# Design review of a nanobody against a bacterial calcium-binding protein

The starting design is a nanobody that lays all three CDR loops against an acidic face of a bacterial calcium-binding protein, or possibly one domain of it. All structures and binding effects here are computed, not measured.

Target: MARRVDQGKTRRAHTGPKRLSTRQLNELVEDAILDAHDESEQRVGFHAVLEEHLAVPFTTTILGMSVEVEGVDFNDAEEIVAICRRGRHRQLISLADLPLPSPPPRGWEWVQAYRHWIRGGR

Starting nanobody: DVQLQESGGGLVQAGGSLRLSCAASGSTGSILMMGWWRQAPGKEREFVARILARRHIKLADSVKGRFTISIDSAENTLALQMNRLKPEDTAVYYCFARTRREYWGQGTQVTVSS

Structure prediction before any mutation:
């Protein structure tokens, strides 16, 4: 029988937080939607945490073009969108679809939590 | 913290109108949603209307076409214009605001008599 060794204390210091576990995502979702009565209020909670924690402006690439993300807003469907600027043009891009740069801006974990929540993670 | 103060409730005949107001004070810059809920005696508190991001309005089906919700951007004052009131609209009306946290006013009584 091969010997199994469970170190239990393996650190991930060298693996920066490029992916969050389901448990980590669920904890962020719970924080964002605290005391919300319905999905509309849950989206307000996410907008609040994004506004508080997501460092803007930041630059990302969409369809090969460099754009500056200036913040978040709601579209007519009450979905959270990124406010994107390129030169004098502004466009609202679904936050669920917004590519994040490498390295990502501070607060990027809240974008991942929002995506997790809209996919049914609760 | 956010403080909410309702006004405008009272007694009105069926078919009449009332205008409720809710003044928000304190840390109001983070308020993203404001609205109205109501509670009739012996019933659960129920949704009436809300504004999200000062522009996205939702009304309960039972009040569509009769109630109008608006917000004065200069004063952070929420209003509910209630027209063609019915006895079943009788309730305590609560102003509601949401940031990361929820805030409620003390409520204002609306009584609609036959």
């Amino acid at each position: 029988m091969a010997r199994r060794v469970d170190q239990g204390k393996t650190r991930r210091a060298h693996t920066g937080p490029k992916r969050l576990s389901t448990r980590q995502l669920n904890e962020l979702v719970e924080d964002a939607i605290l005391d919300a009565h319905d999905e509309s209020e849950q989206r307000v909670g996410f907008h609040a945490v994004l506004e508080e924690h997501l460092a803007v402006p930041f630059t990302t690439t969409i369809l090969g073009m460099s754009v500056e993300v200036e913040g978040v807003d709601f579209n007519d469907a009450e979905e959270i969108v990124a406010i994107c600027r390129r030169g004098r043009h502004r466009q609202l891009i679904s936050l669920a679809d917004l590519p994040l740069p490498s390295p990502p801006p501070r607060g990027w974990e809240w974008v991942q939590a929002y995506r997790h929540w809209i996919r049914g993670g609760r | 913290d956010v403080q909410l103060q309702e006004s405008g409730g009272g007694l009105v005949q069926a078919g009449g109108s009332l205008r409720l107001s809710c003044a928000a004070s304190g840390s109001t810059g983070s308020i993203l949603m404001m609205g109205w809920w109501r509670q009739a005696p012996g019933k659960e508190r129920e949704f009436v209307a809300r504004i999200l991001a000062r522009r996205h309005i939702k009304l309960a089906d039972s009040v569509k076409g009769r109630f109008t919700i608006s917000i004065d951007s200069a004063e952070n004052t929420l209003a509910l214009q209630m027209n063609r009131l019915k006895p079943e609209d009788t309730a305590v009306y609560y102003c509601f605001a949401r940031t990361r946290r929820e805030y409620w006013g003390q409520g204002t009584q609306v009584t609609v008599s036959s």

Residues are numbered sequentially along each chain, without an antibody scheme. In CDR1, Leu32 and Met33 rest on the target helix around Val44. In CDR2, Arg50, Leu52, Arg55 and His56 meet the target stretch from Asp73 to Glu78. In CDR3, Arg98 and Arg100 pair with target carboxylates, while Glu102 hydrogen-bonds to target His37 and lies near target Glu41. Each variant mutates the working design, the best nanobody so far.

## Arg98Pro

The Arg98Pro variant is predicted to lose affinity for the target. Arg98 forms a salt bridge with target Glu41 and hydrogen-bonds to the backbone of target Leu34 and Asp35. Proline's side chain can do neither and may distort CDR3, though no reliable pose confirms this.

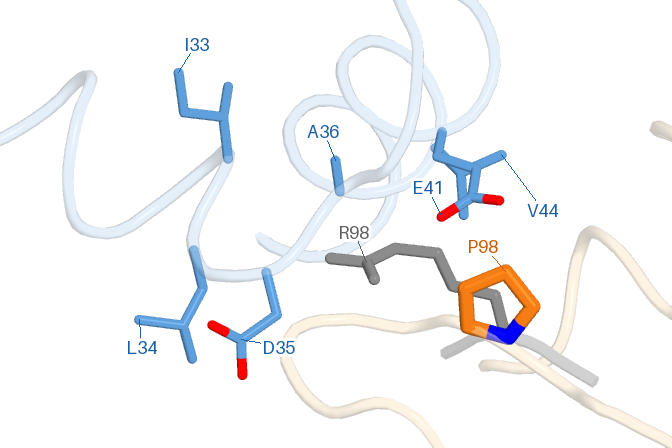
Arg98Pro near Leu34, Asp35 and Glu41, with the old side chain gray, the new one orange and target residues blue. These views use one predicted model apiece and draw its polar contacts as dashes; some don't hold up in repeat predictions, and the text doesn't count them.

## Leu52Tyr

The modelled grip of the Leu52Tyr variant loosens. Leu52 lies against target Phe74 and Glu78. The variant cannot be placed with confidence, but a phenol ring may be too bulky for that space.

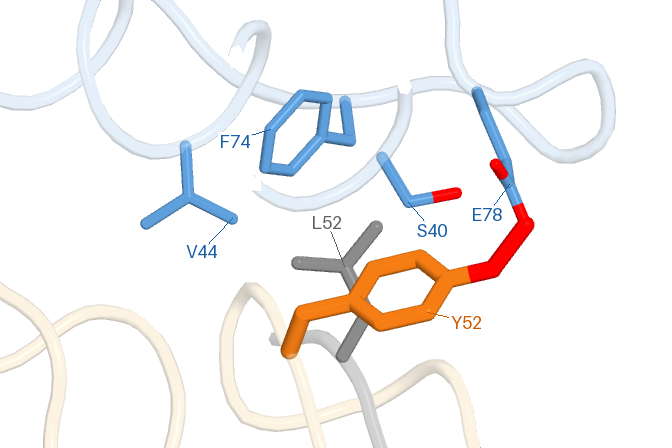
Leu52Tyr beside target Val44, Phe74 and Glu78.

## Met33Tyr and Arg100Leu

With Met33Tyr and Arg100Leu, the complex is expected to be far less stable. Met33 fits against target Ser40, Glu41 and Val44, and Arg100 pairs with target Asp31 and Glu52. The new pose is uncertain, and either crowding by tyrosine or the lost charge could be responsible.

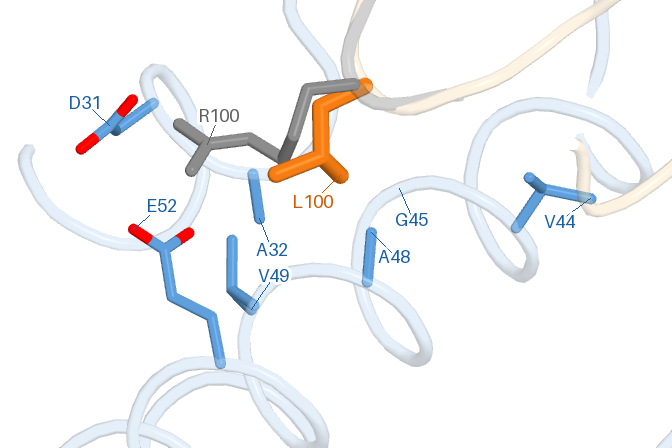
Arg100Leu, overlaid on the working design's pose, near target Asp31 and Glu52.

## Arg50Leu and Leu52Val

The variant with Arg50Leu and Leu52Val loses predicted affinity. Leucine cannot reproduce Arg50's hydrogen bond to target Ser40 or its salt bridge with target Glu78. That is a plausible cause, but the mutations come together and yield no dependable structure.

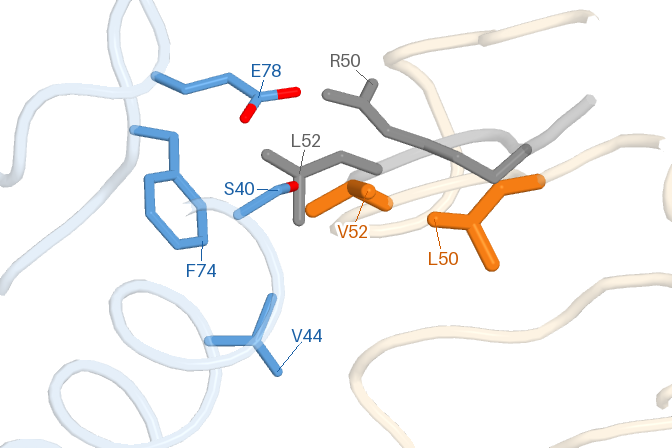
Arg50Leu and Leu52Val beside target Ser40, Phe74 and Glu78.

## Arg100Trp

Arg100Trp greatly loosens the computed grip. Arginine lies across target Ala48 and Val49 and brings its charge to target Asp31 and Glu52. Tryptophan's placement is unresolved, but hydrophobic bulk appears to be a poor substitute for those salt bridges.

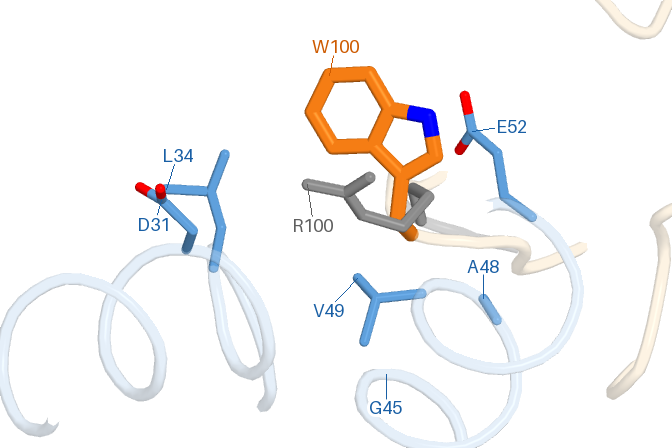
Arg100Trp among target Asp31, Ala48, Val49 and Glu52.

## Leu52Val

If the binder acquires Leu52Val alone, the complex is predicted to be about as stable as before. Valine keeps target Phe74 and exchanges target Glu78 for Val44. Binder Trp37 reaches target His37 and binder Lys58 pairs with target Asp38, while binder Met33 leaves target Ser40. This tolerance points to Arg50Leu as the likelier liability in the earlier pair. Leu52 stays.

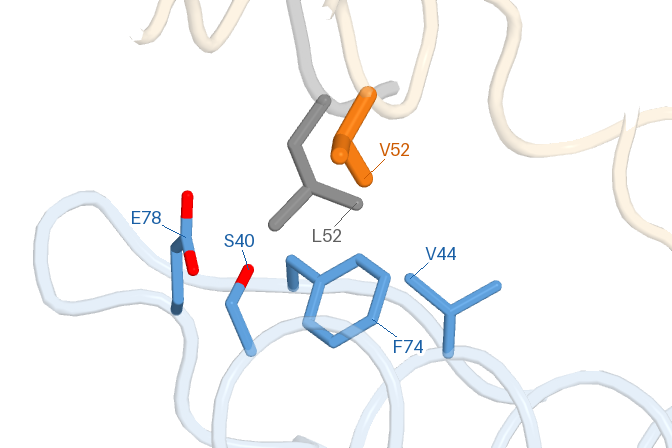
Leu52Val beside target Val44, Phe74 and Glu78.

## Arg50Asp and His56Arg

The variant with Arg50Asp and His56Arg is expected to roughly keep the working design's affinity. Asp50 makes no lasting contact, but Arg56 gives up histidine's contacts with target Asn75 and Asp76 and takes over the bonds to target Ser40 and Glu78. Among other shifts, binder Arg55 switches from target Asp73 to Asp76. One arginine seems to compensate for the other, and neither mutation is kept.

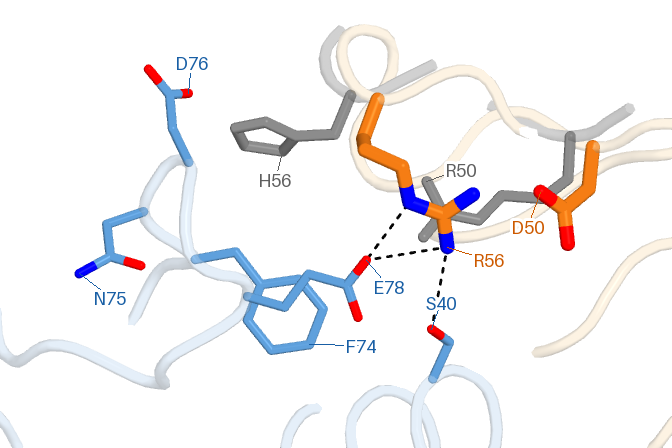
Arg50Asp and His56Arg near target Ser40, Asp76 and Glu78.

## Met33His

The predicted grip of the Met33His variant loosens sharply. Flexible methionine follows the target surface over Ser40, Glu41 and Val44. A rigid, more polar ring probably fits less well, although no trustworthy pose emerges.

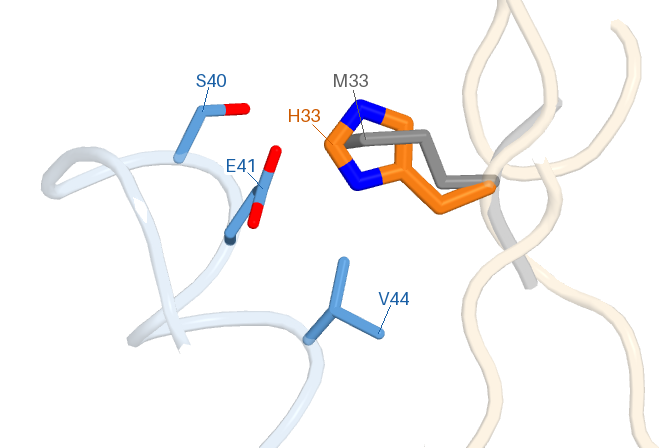
Met33His, overlaid on the working design's pose, at target Ser40, Glu41 and Val44.

## Met33His and Arg100Met

With Met33His and Arg100Met, the modelled complex is far less stable. Methionine cannot form Arg100's salt bridges with target Asp31 and Glu52. However, the geometry is uncertain and Met33His is very costly alone, so the share due to Arg100Met is unknown.

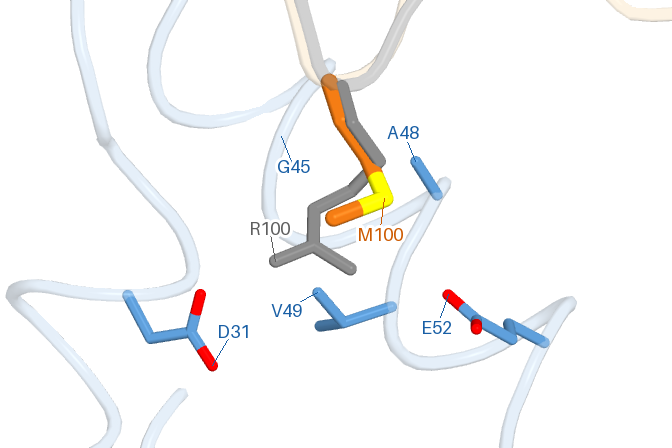
Arg100Met, overlaid on the working design's pose, near target Asp31, Val49 and Glu52.

## Arg98Lys

The Arg98Lys variant is predicted to gain affinity. Lysine retains the salt bridge with target Glu41, the hydrogen bond to target Asp35's backbone and the packing on target Val44, while releasing target Leu34 and Ala36. These contacts do not explain the gain, though a slimmer cation may fit more easily. Lys98 enters the working design.

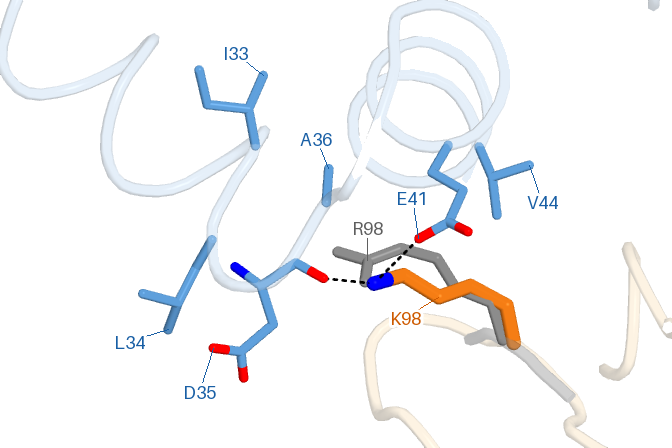
Arg98Lys beside target Asp35, Glu41 and Val44.

## Arg50Tyr and Arg100Tyr

Arg50Tyr with Arg100Tyr leaves the computed grip much looser. The pair removes the cations serving target Glu78 and Asp31. No convincing pose results, but neutral rings presumably suit these acidic sites poorly; their separate costs are unknown.

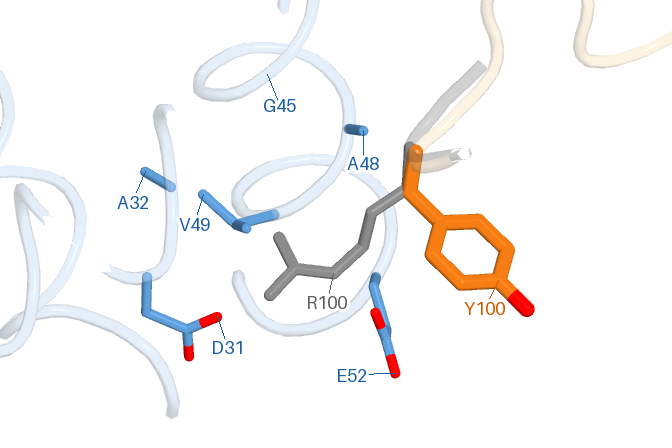
Arg100Tyr, overlaid on the working design's pose, near target Asp31, Ala48 and Glu52.

## Glu102Arg

Once the binder acquires Glu102Arg, the complex is expected to be more stable. Glu102 bonds to target His37 but holds a negative charge near target Glu41. Arginine instead pairs with Glu41 and makes a backbone hydrogen bond to target Asp35, as binder Lys98 gives up its bonds to both. Relief of charge repulsion probably contributes, and Arg102 is carried forward.

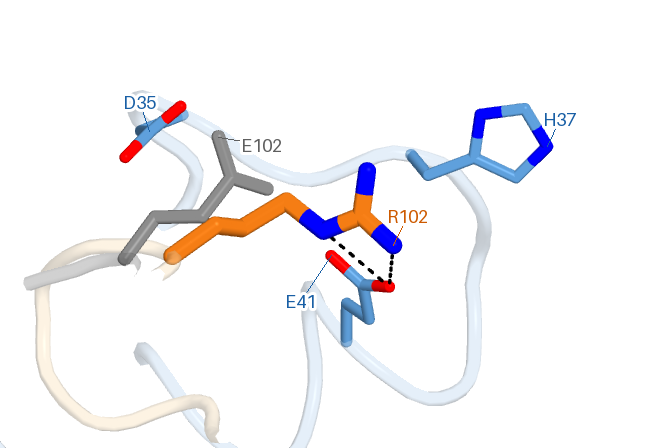
Glu102Arg beside target Asp35, His37 and Glu41.

## Leu52Asp

The Leu52Asp variant suffers a large loss of predicted affinity. Aspartate abandons leucine's packing against target Phe74 and Glu78, and binder Arg55 lets go of target Asp73 and Phe74. New salt bridges elsewhere do not make up for this. A carboxylate is probably unwelcome between an aromatic ring and another acid.

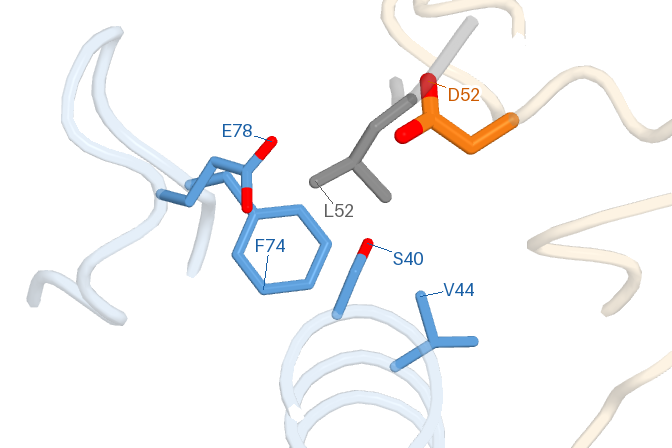
Leu52Asp near target Val44, Phe74 and Glu78.

## His56Ile and Thr99Gly

The modelled grip tightens with His56Ile and Thr99Gly. Ile56 still touches target Glu78 but drops histidine's contacts with target Asn75 and Asp76. Thr99 only grazes target Val44, and glycine also brushes target Gly45 and Ala48. Nearby CDR3 contacts shift, with binder Arg102 now bonding to target His37. Glycine may let the loop settle, but neither mutation can be credited alone. Both are kept.

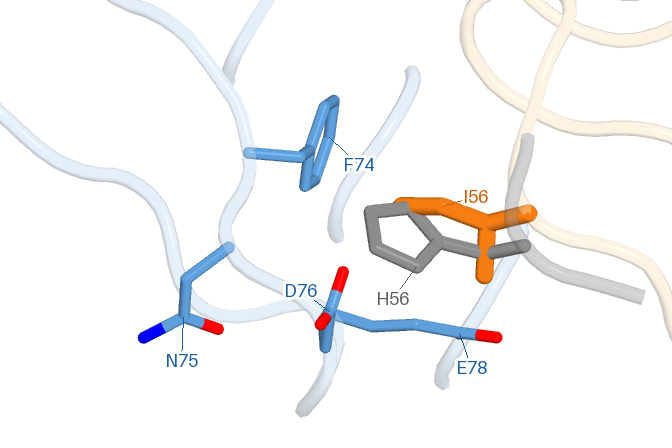
His56Ile beside target Asn75, Asp76 and Glu78.

## Arg102His

With Arg102His, the computed complex is about as stable as before. Histidine keeps target His37, replaces the salt bridge to target Glu41 with a hydrogen bond, and adds a backbone hydrogen bond to target Asp35. A hydrogen-bond donor without a full charge thus appears sufficient. Arg102 stays.

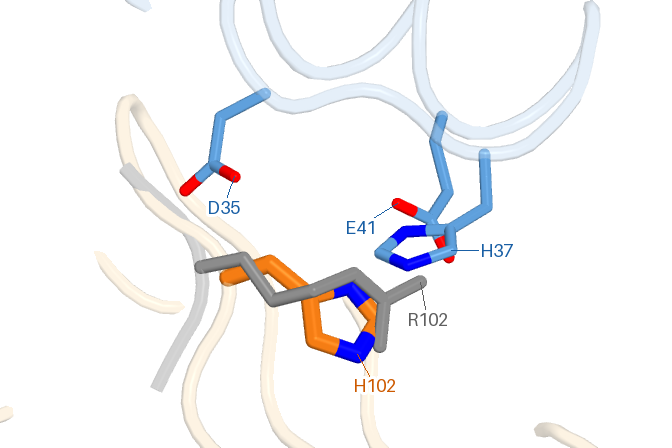
Arg102His beside target Asp35, His37 and Glu41.

## Ser30Leu and Leu52Ile

The variant with Ser30Leu and Leu52Ile is predicted to gain affinity. Ser30 has no persistent partner, whereas leucine leans on target Glu52. Ile52 keeps target Phe74 and trades target Glu78 for Val44, while binder Ile56 moves from Glu78 to Phe74. Better nonpolar packing may explain the gain, though the contributions are not separated. Both join the working design.

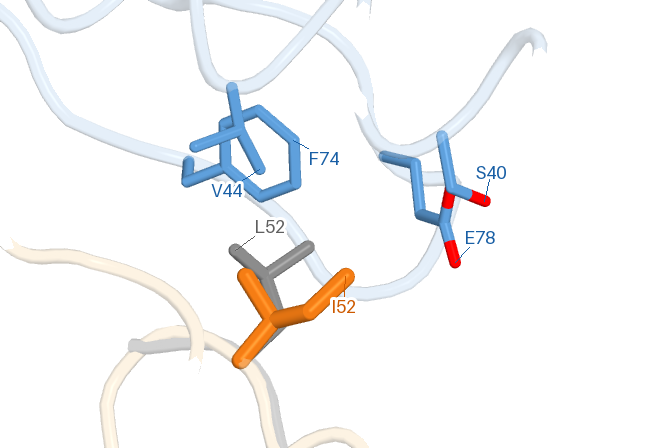
Leu52Ile beside target Val44, Phe74 and Glu78.

## Gly29Ser and Ile57Thr

With Gly29Ser and Ile57Thr, the expected grip neither tightens nor loosens appreciably. Neither position steadily touches the target before or after, which probably explains the result, although binder Arg102 regains a hydrogen bond to target His37. Neither mutation is kept.

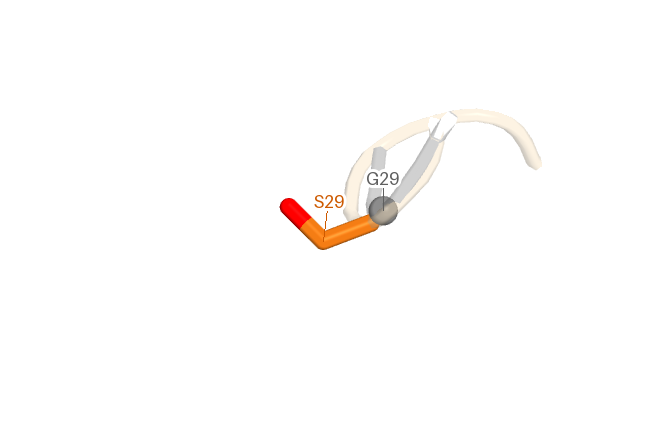
Gly29Ser, with no target residue close enough to draw.

## The resulting design and what the target favors

The best design carries Ser30Leu, Leu52Ile, His56Ile, Arg98Lys, Thr99Gly and Glu102Arg. It is predicted to bind far better than the starting nanobody, with a confidently modelled interface.

Final nanobody: DVQLQESGGGLVQAGGSLRLSCAASGSTGLILMMGWWRQAPGKEREFVARIIARRIIKLADSVKGRFTISIDSAENTLALQMNRLKPEDTAVYYCFAKGRRRYWGQGTQVTVSS

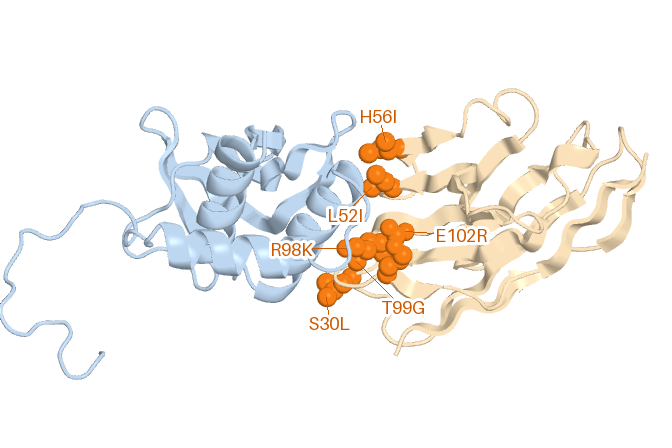
The whole final complex, with the target pale blue, the binder pale orange and side chains that differ from the start as orange spheres.

The predictions favor aliphatic packing on target Val44 and Phe74, surrounded by cations that meet the target's acids. On the binder, that means keeping Leu32 and Met33 and placing leucine, valine or isoleucine at position 52. Around this center, they favor Arg100 for target Asp31 and Glu52, and an arginine for target Glu78, supplied from position 50 or apparently from 56. Lysine does better than arginine at 98, and either arginine or histidine serves at 102. Leu30, Ile52, Ile56 and Gly99 have support as improvements only in their pairs.

The predictions disfavor histidine at binder position 33, tyrosine or aspartate at 52, proline at 98 and an acid at 102. Every variant lacking Met33 or Arg100 fares far worse, although only Met33His and Arg100Trp test those positions alone.